# Designing an antibody Fv against A-type ATP synthase subunit F

The target is archaeal A-type ATP synthase subunit F: MAGMEIVAIGDRDTVIGFKLAGVSSAFEVDDPESAKRILKDVFQMQNVGVVIITEKLADQIRAFIERLTESADLPILIEVPDKTGPKGGPDPIQALIKKAVGIEIKI

The starting Fv, numbered sequentially along each chain: VH: EVQLQQFGAELVKPGASVKISCKASGYTFPLDTIDWVKQSHGKSLEWIGDIDLGDGVTVYNQKFKGKATLTVDKSSSTAYMELRSLTSEDTAIYYCARGERNPLYHWGQGTSVTVSS VL: DIVMTQSPSSLSVSAGEKVTMSCKSSQSDSNSDFLAKFLAWYQQKPGQPPKLLISGASNRASGVPDRFTGSGSGTDFTLTISSVQAEDLAVYYCQNAFGDSKTFGAGTKLELK

Predicted complex (target, then binder):
Amino acid sequence: MAGMEIVAIGDRDTVIGFKLAGVSSAFEVDDPESAKRILKDVFQMQNVGVVIITEKLADQIRAFIERLTESADLPILIEVPDKTGPKGGPDPIQALIKKAVGIEIKI
Amino acid sequence: EVQLQQFGAELVKPGASVKISCKASGYTFPLDTIDWVKQSHGKSLEWIGDIDLGDGVTVYNQKFKGKATLTVDKSSSTAYMELRSLTSEDTAIYYCARGERNPLYHWGQGTSVTVSS
Amino acid sequence: DIVMTQSPSSLSVSAGEKVTMSCKSSQSDSNSDFLAKFLAWYQQKPGQPPKLLISGASNRASGVPDRFTGSGSGTDFTLTISSVQAEDLAVYYCQNAFGDSKTFGAGTKLELK
Repeated sequence: MAGMEIVAIGDRDTVIGFKLAGVSSAFEVDDPESAKRILKDVFQMQNVGVVIITEKLADQIRAFIERLTESADLPILIEVPDKTGPKGGPDPIQALIKKAVGIEIKI
Repeated sequence: EVQLQQFGAELVKPGASVKISCKASGYTFPLDTIDWVKQSHGKSLEWIGDIDLGDGVTVYNQKFKGKATLTVDKSSSTAYMELRSLTSEDTAIYYCARGERNPLYHWGQGTSVTVSS
Repeated sequence: DIVMTQSPSSLSVSAGEKVTMSCKSSQSDSNSDFLAKFLAWYQQKPGQPPKLLISGASNRASGVPDRFTGSGSGTDFTLTISSVQAEDLAVYYCQNAFGDSKTFGAGTKLELK
């Protein structure tokens, strides 16, 4: 059965926001080499449907991300802004998650 | 079937460098990597890092940055690890290993590196 | 960094006995269920390279006998050998295979009386 997981990586504030929004597999990552390792591990899994990464971190490893996404149909990688927070009105992280789920995995 | 070939022993002096090889044969996936693992006599295993066989992209354990350099010759499917500034603490067996969508499923026989004063 | 703690450090048993050994991960946050999918067990016989026994905490690798069982979740994992055989003399290592440290435990040495 396709119990597709969502994995998020980013800075502390973003990870806290994703965990509050119900994404339990969220990793605080500060440096590009750690991000590359986590992404490689996640892309080798068969049950991950979506990977969410902050734009700041993604920009530091752009070539690596392009190689990963060319070699696999899943997971789908989604980039989000680093400055997601409660000041933006309705919970913007939950909105991003709903958009990702509604677009990619809706059954 | 995947096979990893390593050669058995290197005797080197402190301060020198050594470069050891791991020849891979058999099936190769996209994202396929060769991992390197250190084992000192009677001690546990330490992951050093890995290198992608297709494009040479490396990831290192922070402990081994500056000590180990991983490279690959794509045409011969051979991975290399160079250890520099050798000390007695580098005396160990060094394994190469390869995963199939999982932890390290295939292992070479190891190369014994002995650093003697 | 994630520390993998194995216990006991050694076991001495007779052939046919059941043995159980423990591996505990220092990673104890909300990610632990995901991280269990990267928990591996290896067997290393004297003079040989390690051999993968268990992946994903409980999935036996190809060719591994049924007497080897991996179990556990979160941060606590167990390898059980239901009826130890002479060829099982080895050191057993657990490993967190996720991330940039890929940490191994210190090992549990199995000896036969």

Nothing here is measured: all structures and effects on binding are computed predictions.

## VH R101V/P103A

Q: What happens when CDR-H3 takes the replacements R101V/P103A?

A: The variant outperforms the start in silico and becomes the best design so far. VH R101 only grazes target Q44 and Q46, whereas the compact valine rests against Q44. VH 103 makes no lasting contact as either residue, so any effect there is probably indirect.

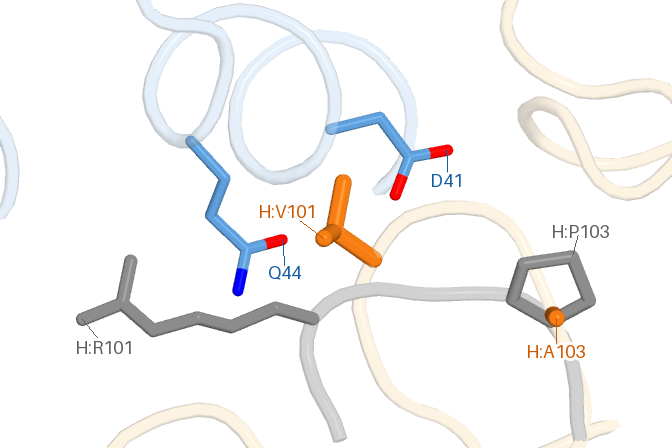
VH R101V/P103A near target D41 and Q44, with old side chains gray, new ones orange and target residues blue. These views use one predicted model apiece and draw its polar contacts as dashes; the text follows the consensus of the predictions, so the two can differ.

## VH G99R/V101N

Q: How does the same loop respond to G99R/V101N?

A: The modelled interface improves, and both replacements are kept. Where VH G99 had no stable partner, arginine forms a salt bridge with target D41 and a hydrogen bond to Q44. These plausibly outweigh the Q44 contact lost at VH 101, although the pose also shifts.

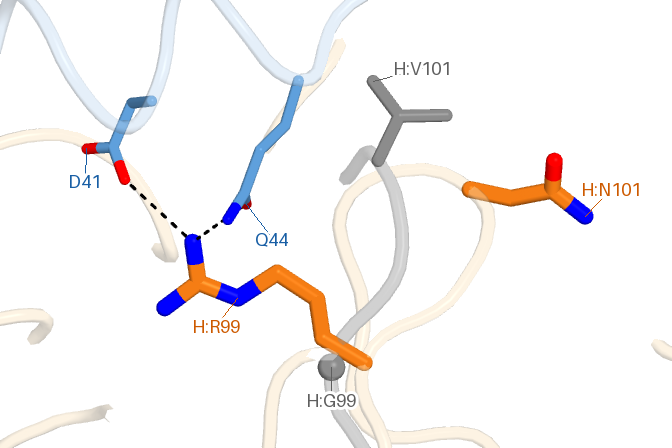
VH G99R/V101N with target D41 and Q44.

## VL G99D/D100E

Q: What does G99D/D100E do in CDR-L3?

A: The modelled interface deteriorates sharply, and the pair is dropped. The backbone hydrogen bond of VL 99 moves from target D41 to R37, perhaps because the new carboxylate avoids D41. VL D100 had a salt bridge with target R37 and a hydrogen bond to S34; the longer glutamate hardly touches either.

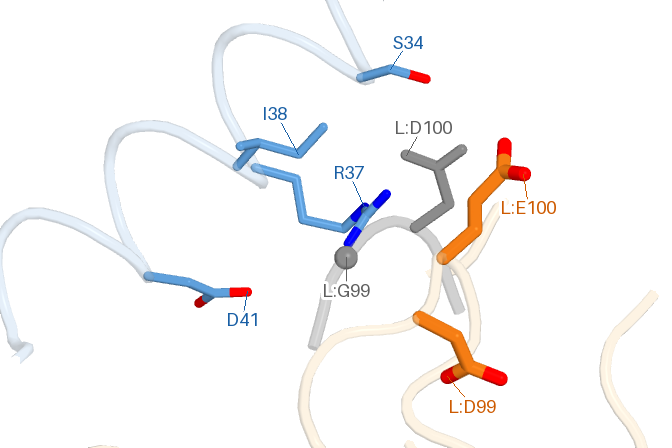
VL G99D/D100E with target S34, R37, I38 and D41.

## VH V57D/VL K102R

Q: What follows from V57D in CDR-H2 with K102R in CDR-L3?

A: This variant falls far behind in silico. VH V57 lay against target K40, F64 and R67, and aspartate trades those contacts for a salt bridge with K36. VL 102 pairs with target D41 either way, so lost nonpolar contact is the likelier cause.

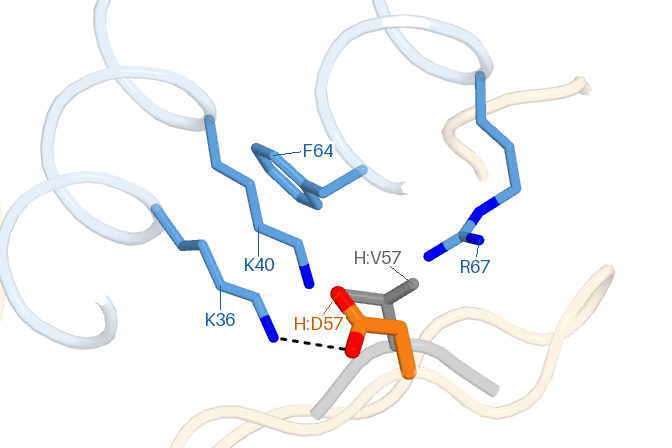
VH V57D with target K36, K40, F64 and R67.

## VH V59I/VL F34G

Q: How does V59I in CDR-H2 fare alongside F34G in CDR-L1?

A: It underperforms heavily in silico and is set aside. VL F34 covered target V7, S25, F27 and M45, a largely hydrophobic patch that glycine leaves almost bare. VH V59 met target K36, R37, K40 and F64, while isoleucine keeps only R37. Either loss could matter.

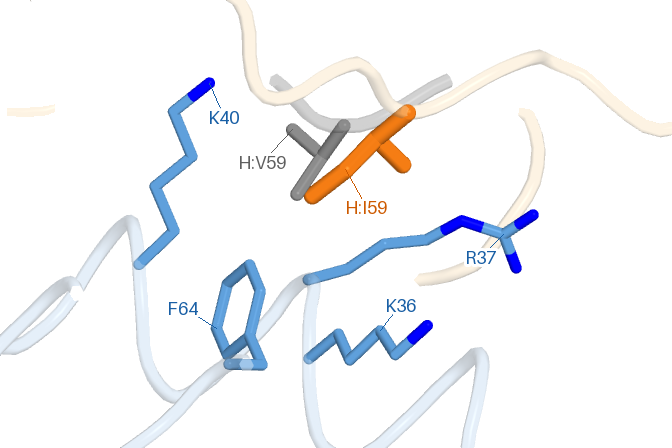
VH V59I with target K36, R37, K40 and F64.

## VH D50E/V59F

Q: What if CDR-H2 carries D50E/V59F?

A: The modelled interface improves, making this the best design so far. VH D50 paired with target K40 but sat near the like-charged D41; glutamate pairs with R37 instead. VH F59 keeps valine's partners, target K36, R37, K40 and F64, offering a broader surface to the aromatic ring and long aliphatic stems. VH L31 also gains contacts, so the credit cannot be apportioned.

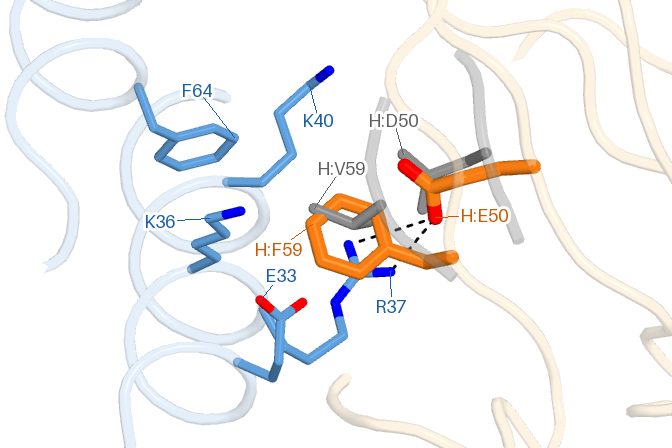
VH D50E/V59F with target E33, K36, R37, K40 and F64.

## VH N102D/VL N31L

Q: What comes of N102D in CDR-H3 with N31L in CDR-L1?

A: The variant underperforms in silico and is not kept. VH N102 hydrogen-bonded to the backbone of target D41, and VL N31 to that of A26. Neither new side chain can donate such a bond. Aspartate disengages, and leucine's contacts with target S25 and F27 apparently do not compensate.

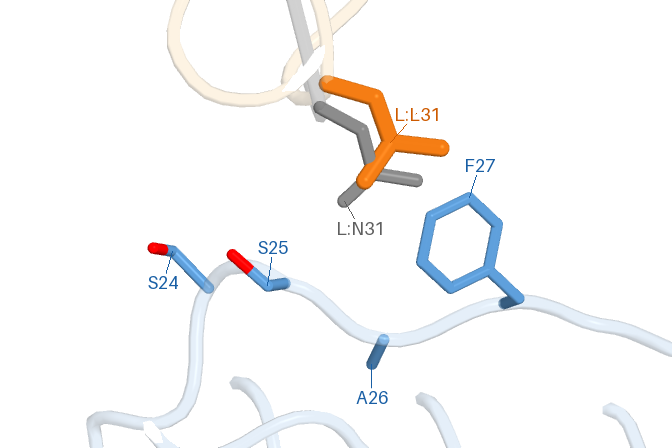
VL N31L with target S24, S25, A26 and F27.

## VH F59V/VL K37N

Q: What happens when VH 59 returns to valine and CDR-L1 takes K37N?

A: The modelled interface deteriorates badly. Of the ring's partners, valine retains only target R37. At VL 37, neutral asparagine still touches target M45 but loses lysine's salt bridge with E5. Both chains give something up.

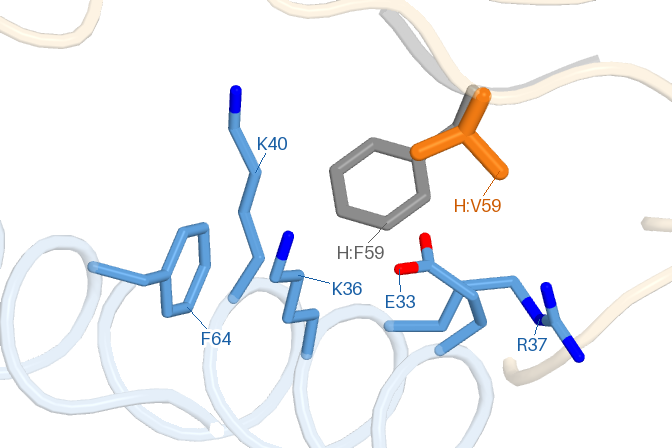
VH F59V with target E33, K36, R37, K40 and F64.

## VH F59V/N101G

Q: And if F59V accompanies N101G in CDR-H3?

A: Again the variant underperforms by a wide margin in silico. VH V59 now makes no stable contact, and glycine gives up the contact with target Q46 that VH N101 makes in the best design so far. The salt bridge from VH E50 to target R37 also disappears, suggesting wider loosening.

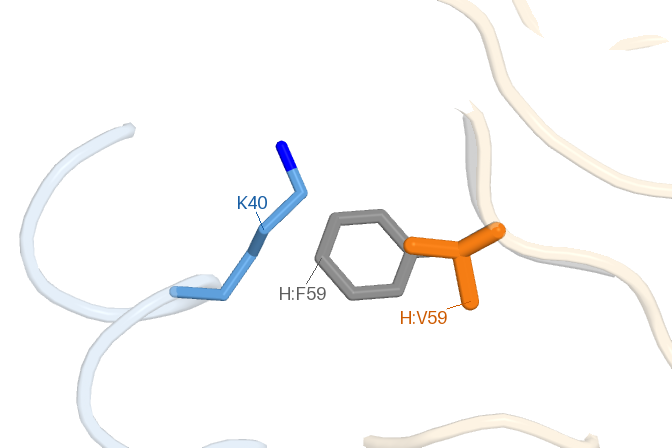
VH F59V with target K40.

## VL F98R/K102N

Q: How does CDR-L3 respond to F98R/K102N?

A: The modelled interface deteriorates severely. VL F98 fitted against target F27, I38 and D41; arginine, probably ill suited to this partly hydrophobic site, reaches only F27. Asparagine at VL 102 removes lysine's repulsion with target R37, but also its salt bridge with D41.

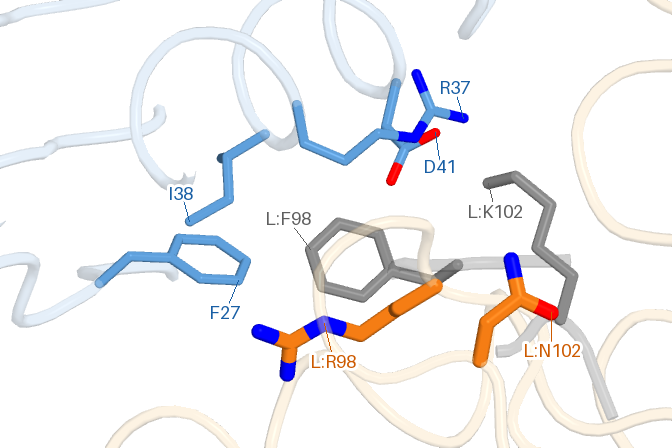
VL F98R/K102N with target F27, R37, I38 and D41.

## VL L35P/F98P

Q: What do prolines do at VL 35 in CDR-L1 and VL 98 in CDR-L3?

A: This variant does far worse in silico, and its placement is too uncertain to read contacts from. Both original side chains leaned on target F27. Proline restricts the backbone and may distort either loop.

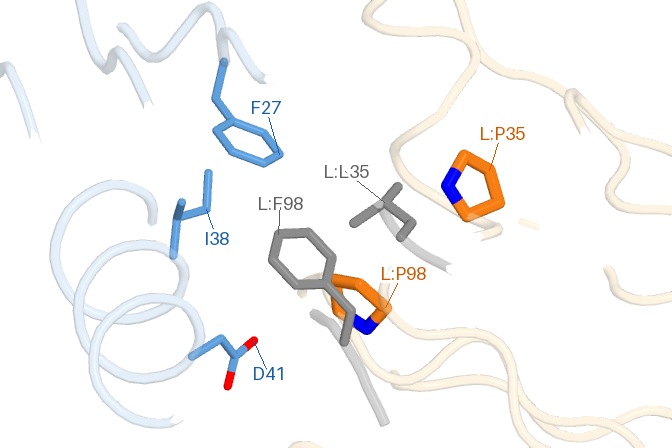
VL L35P/F98P with target F27, I38 and D41.

## VL K37H/D100E

Q: What about K37H in CDR-L1 with D100E in CDR-L3?

A: The variant holds about level in silico, so the best design so far stays. Histidine keeps target M45 and exchanges the E5 salt bridge for a hydrogen bond to N47. VL D100 only brushed target R37, while glutamate lies against it and hydrogen-bonds to S34. This tolerance hints that VL G99D caused the earlier setback, though the background differs.

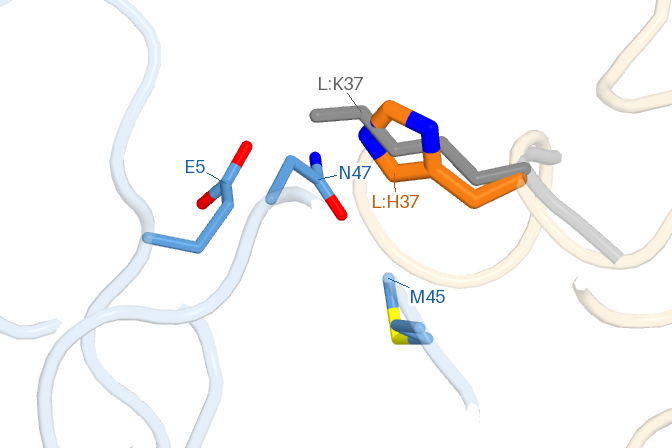
VL K37H with target E5, M45 and N47.

## VH F59S/N101R

Q: How do a small polar residue at VH 59 and arginine at VH 101 fare?

A: They leave the modelled interface much poorer. Serine hydrogen-bonds to target R37 but abandons K36, K40 and F64. Arginine only skims target Q44 and Q46, as it did at the start. An added hydrogen bond seems a poor exchange for broad contact.

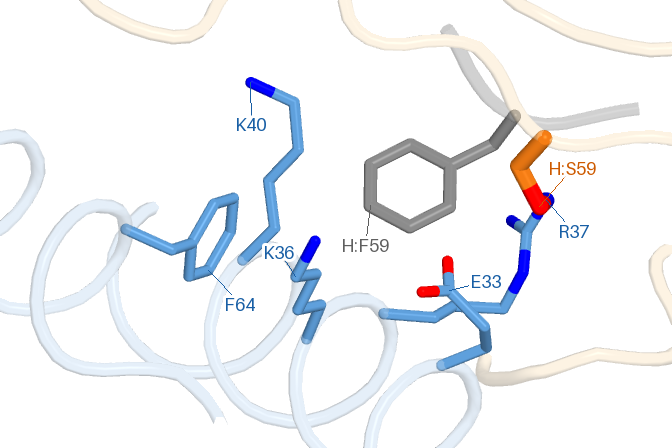
VH F59S with target E33, K36, R37, K40 and F64.

## VH D32H/VL N31Y

Q: What results from D32H in CDR-H1 with N31Y in CDR-L1?

A: The pair underperforms in silico. Tyrosine keeps target F27 but, like leucine, loses the hydrogen bond to the A26 backbone. VH 32 goes from a marginal contact with target Q44 to no stable one, and neighbouring VH L31 loses its hold on target K40, F43 and Q44.

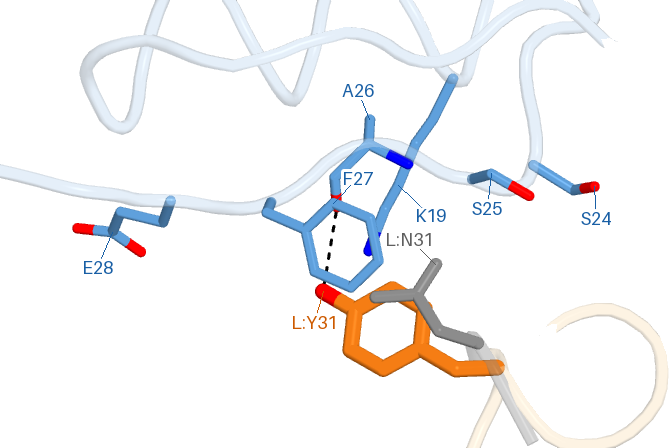
VL N31Y with target K19, S24, S25, A26, F27 and E28.

## VH L31M/F59V

Q: What happens when L31M in CDR-H1 joins F59V?

A: The modelled interface deteriorates markedly. VH L31 nestled against target F43, L68 and S71, with backbone hydrogen bonds to K40 and Q44; the more flexible methionine merely brushes S71. Valine keeps target K36, R37 and F64 this time, so losing leucine may be a substantial part of the cost.

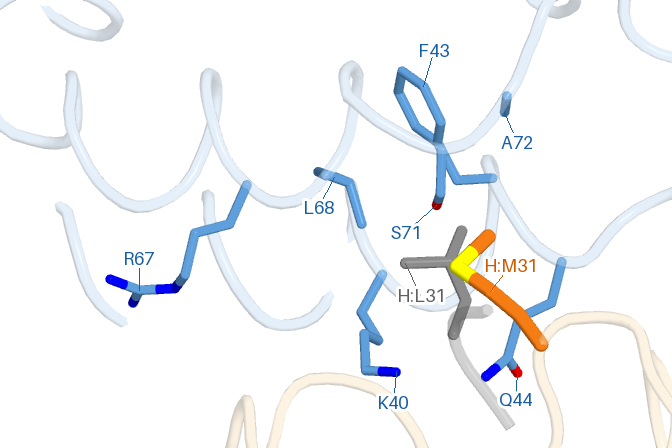
VH L31M with target K40, F43, Q44, R67, L68, S71 and A72.

## VH F59L/VL F38Y

Q: What is the effect of F59L in CDR-H2 with F38Y in CDR-L1?

A: The variant underperforms in silico and is not kept. Leucine retains the ring's partners, and tyrosine keeps target D41 and M45 while adding a hydrogen bond to the D41 backbone. These local contacts do not explain the decline, although VH L31 again loses target K40, F43 and Q44.

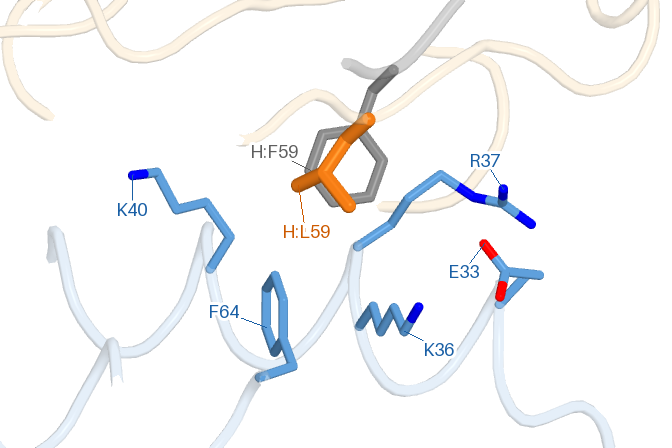
VH F59L with target E33, K36, R37, K40 and F64.

## The resulting design

The overall best carries VH D50E/V59F/G99R/R101N/P103A with VL unchanged. It far outperforms the start in silico, and its interface is predicted with confidence.

Its sequence: VH: EVQLQQFGAELVKPGASVKISCKASGYTFPLDTIDWVKQSHGKSLEWIGEIDLGDGVTFYNQKFKGKATLTVDKSSSTAYMELRSLTSEDTAIYYCARRENNALYHWGQGTSVTVSS VL: DIVMTQSPSSLSVSAGEKVTMSCKSSQSDSNSDFLAKFLAWYQQKPGQPPKLLISGASNRASGVPDRFTGSGSGTDFTLTISSVQAEDLAVYYCQNAFGDSKTFGAGTKLELK

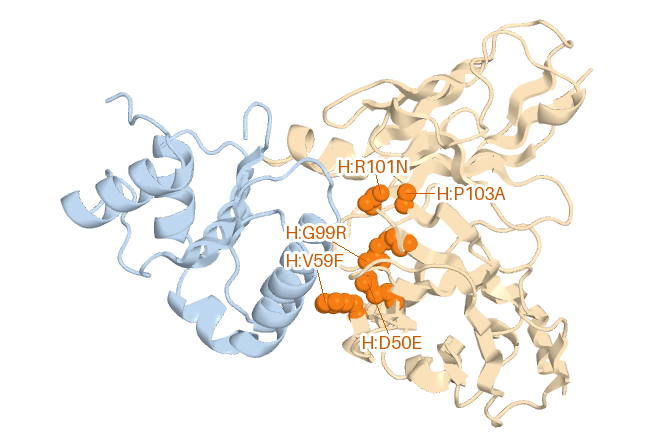
The whole final complex, with the target pale blue, the binder pale orange and side chains that differ from the start as orange spheres.

## What this target wants

The predictions favor broad nonpolar contact supported by well-placed polar groups, although paired replacements leave each position's share uncertain.

On the target's helices, they favor leucine at VH 31 against F43 and L68, and phenylalanine at VH 59 across K36, R37, K40 and F64. Around target F27 and M45, they favor keeping the aromatic VL F34, F38 and F98, together with VL L35.

The preferred charges complement the target's: VH E50 faces R37, VH D52 faces K40 and R67, VH D55 faces R67, and VL K102 faces D41. VH R99 hydrogen-bonds to target Q44, though its initial salt bridge with D41 does not persist. Asparagines at VH 102 and VL 31 suit the target's exposed backbone, while VL K37H/D100E is tolerated.

The predictions argue against shrinking the aromatic side chains, putting prolines at VL 35 and 98, and placing acids at VH 57, VH 102 or VL 99. A new salt bridge or hydrogen bond seldom appears to repay the loss of a close nonpolar fit.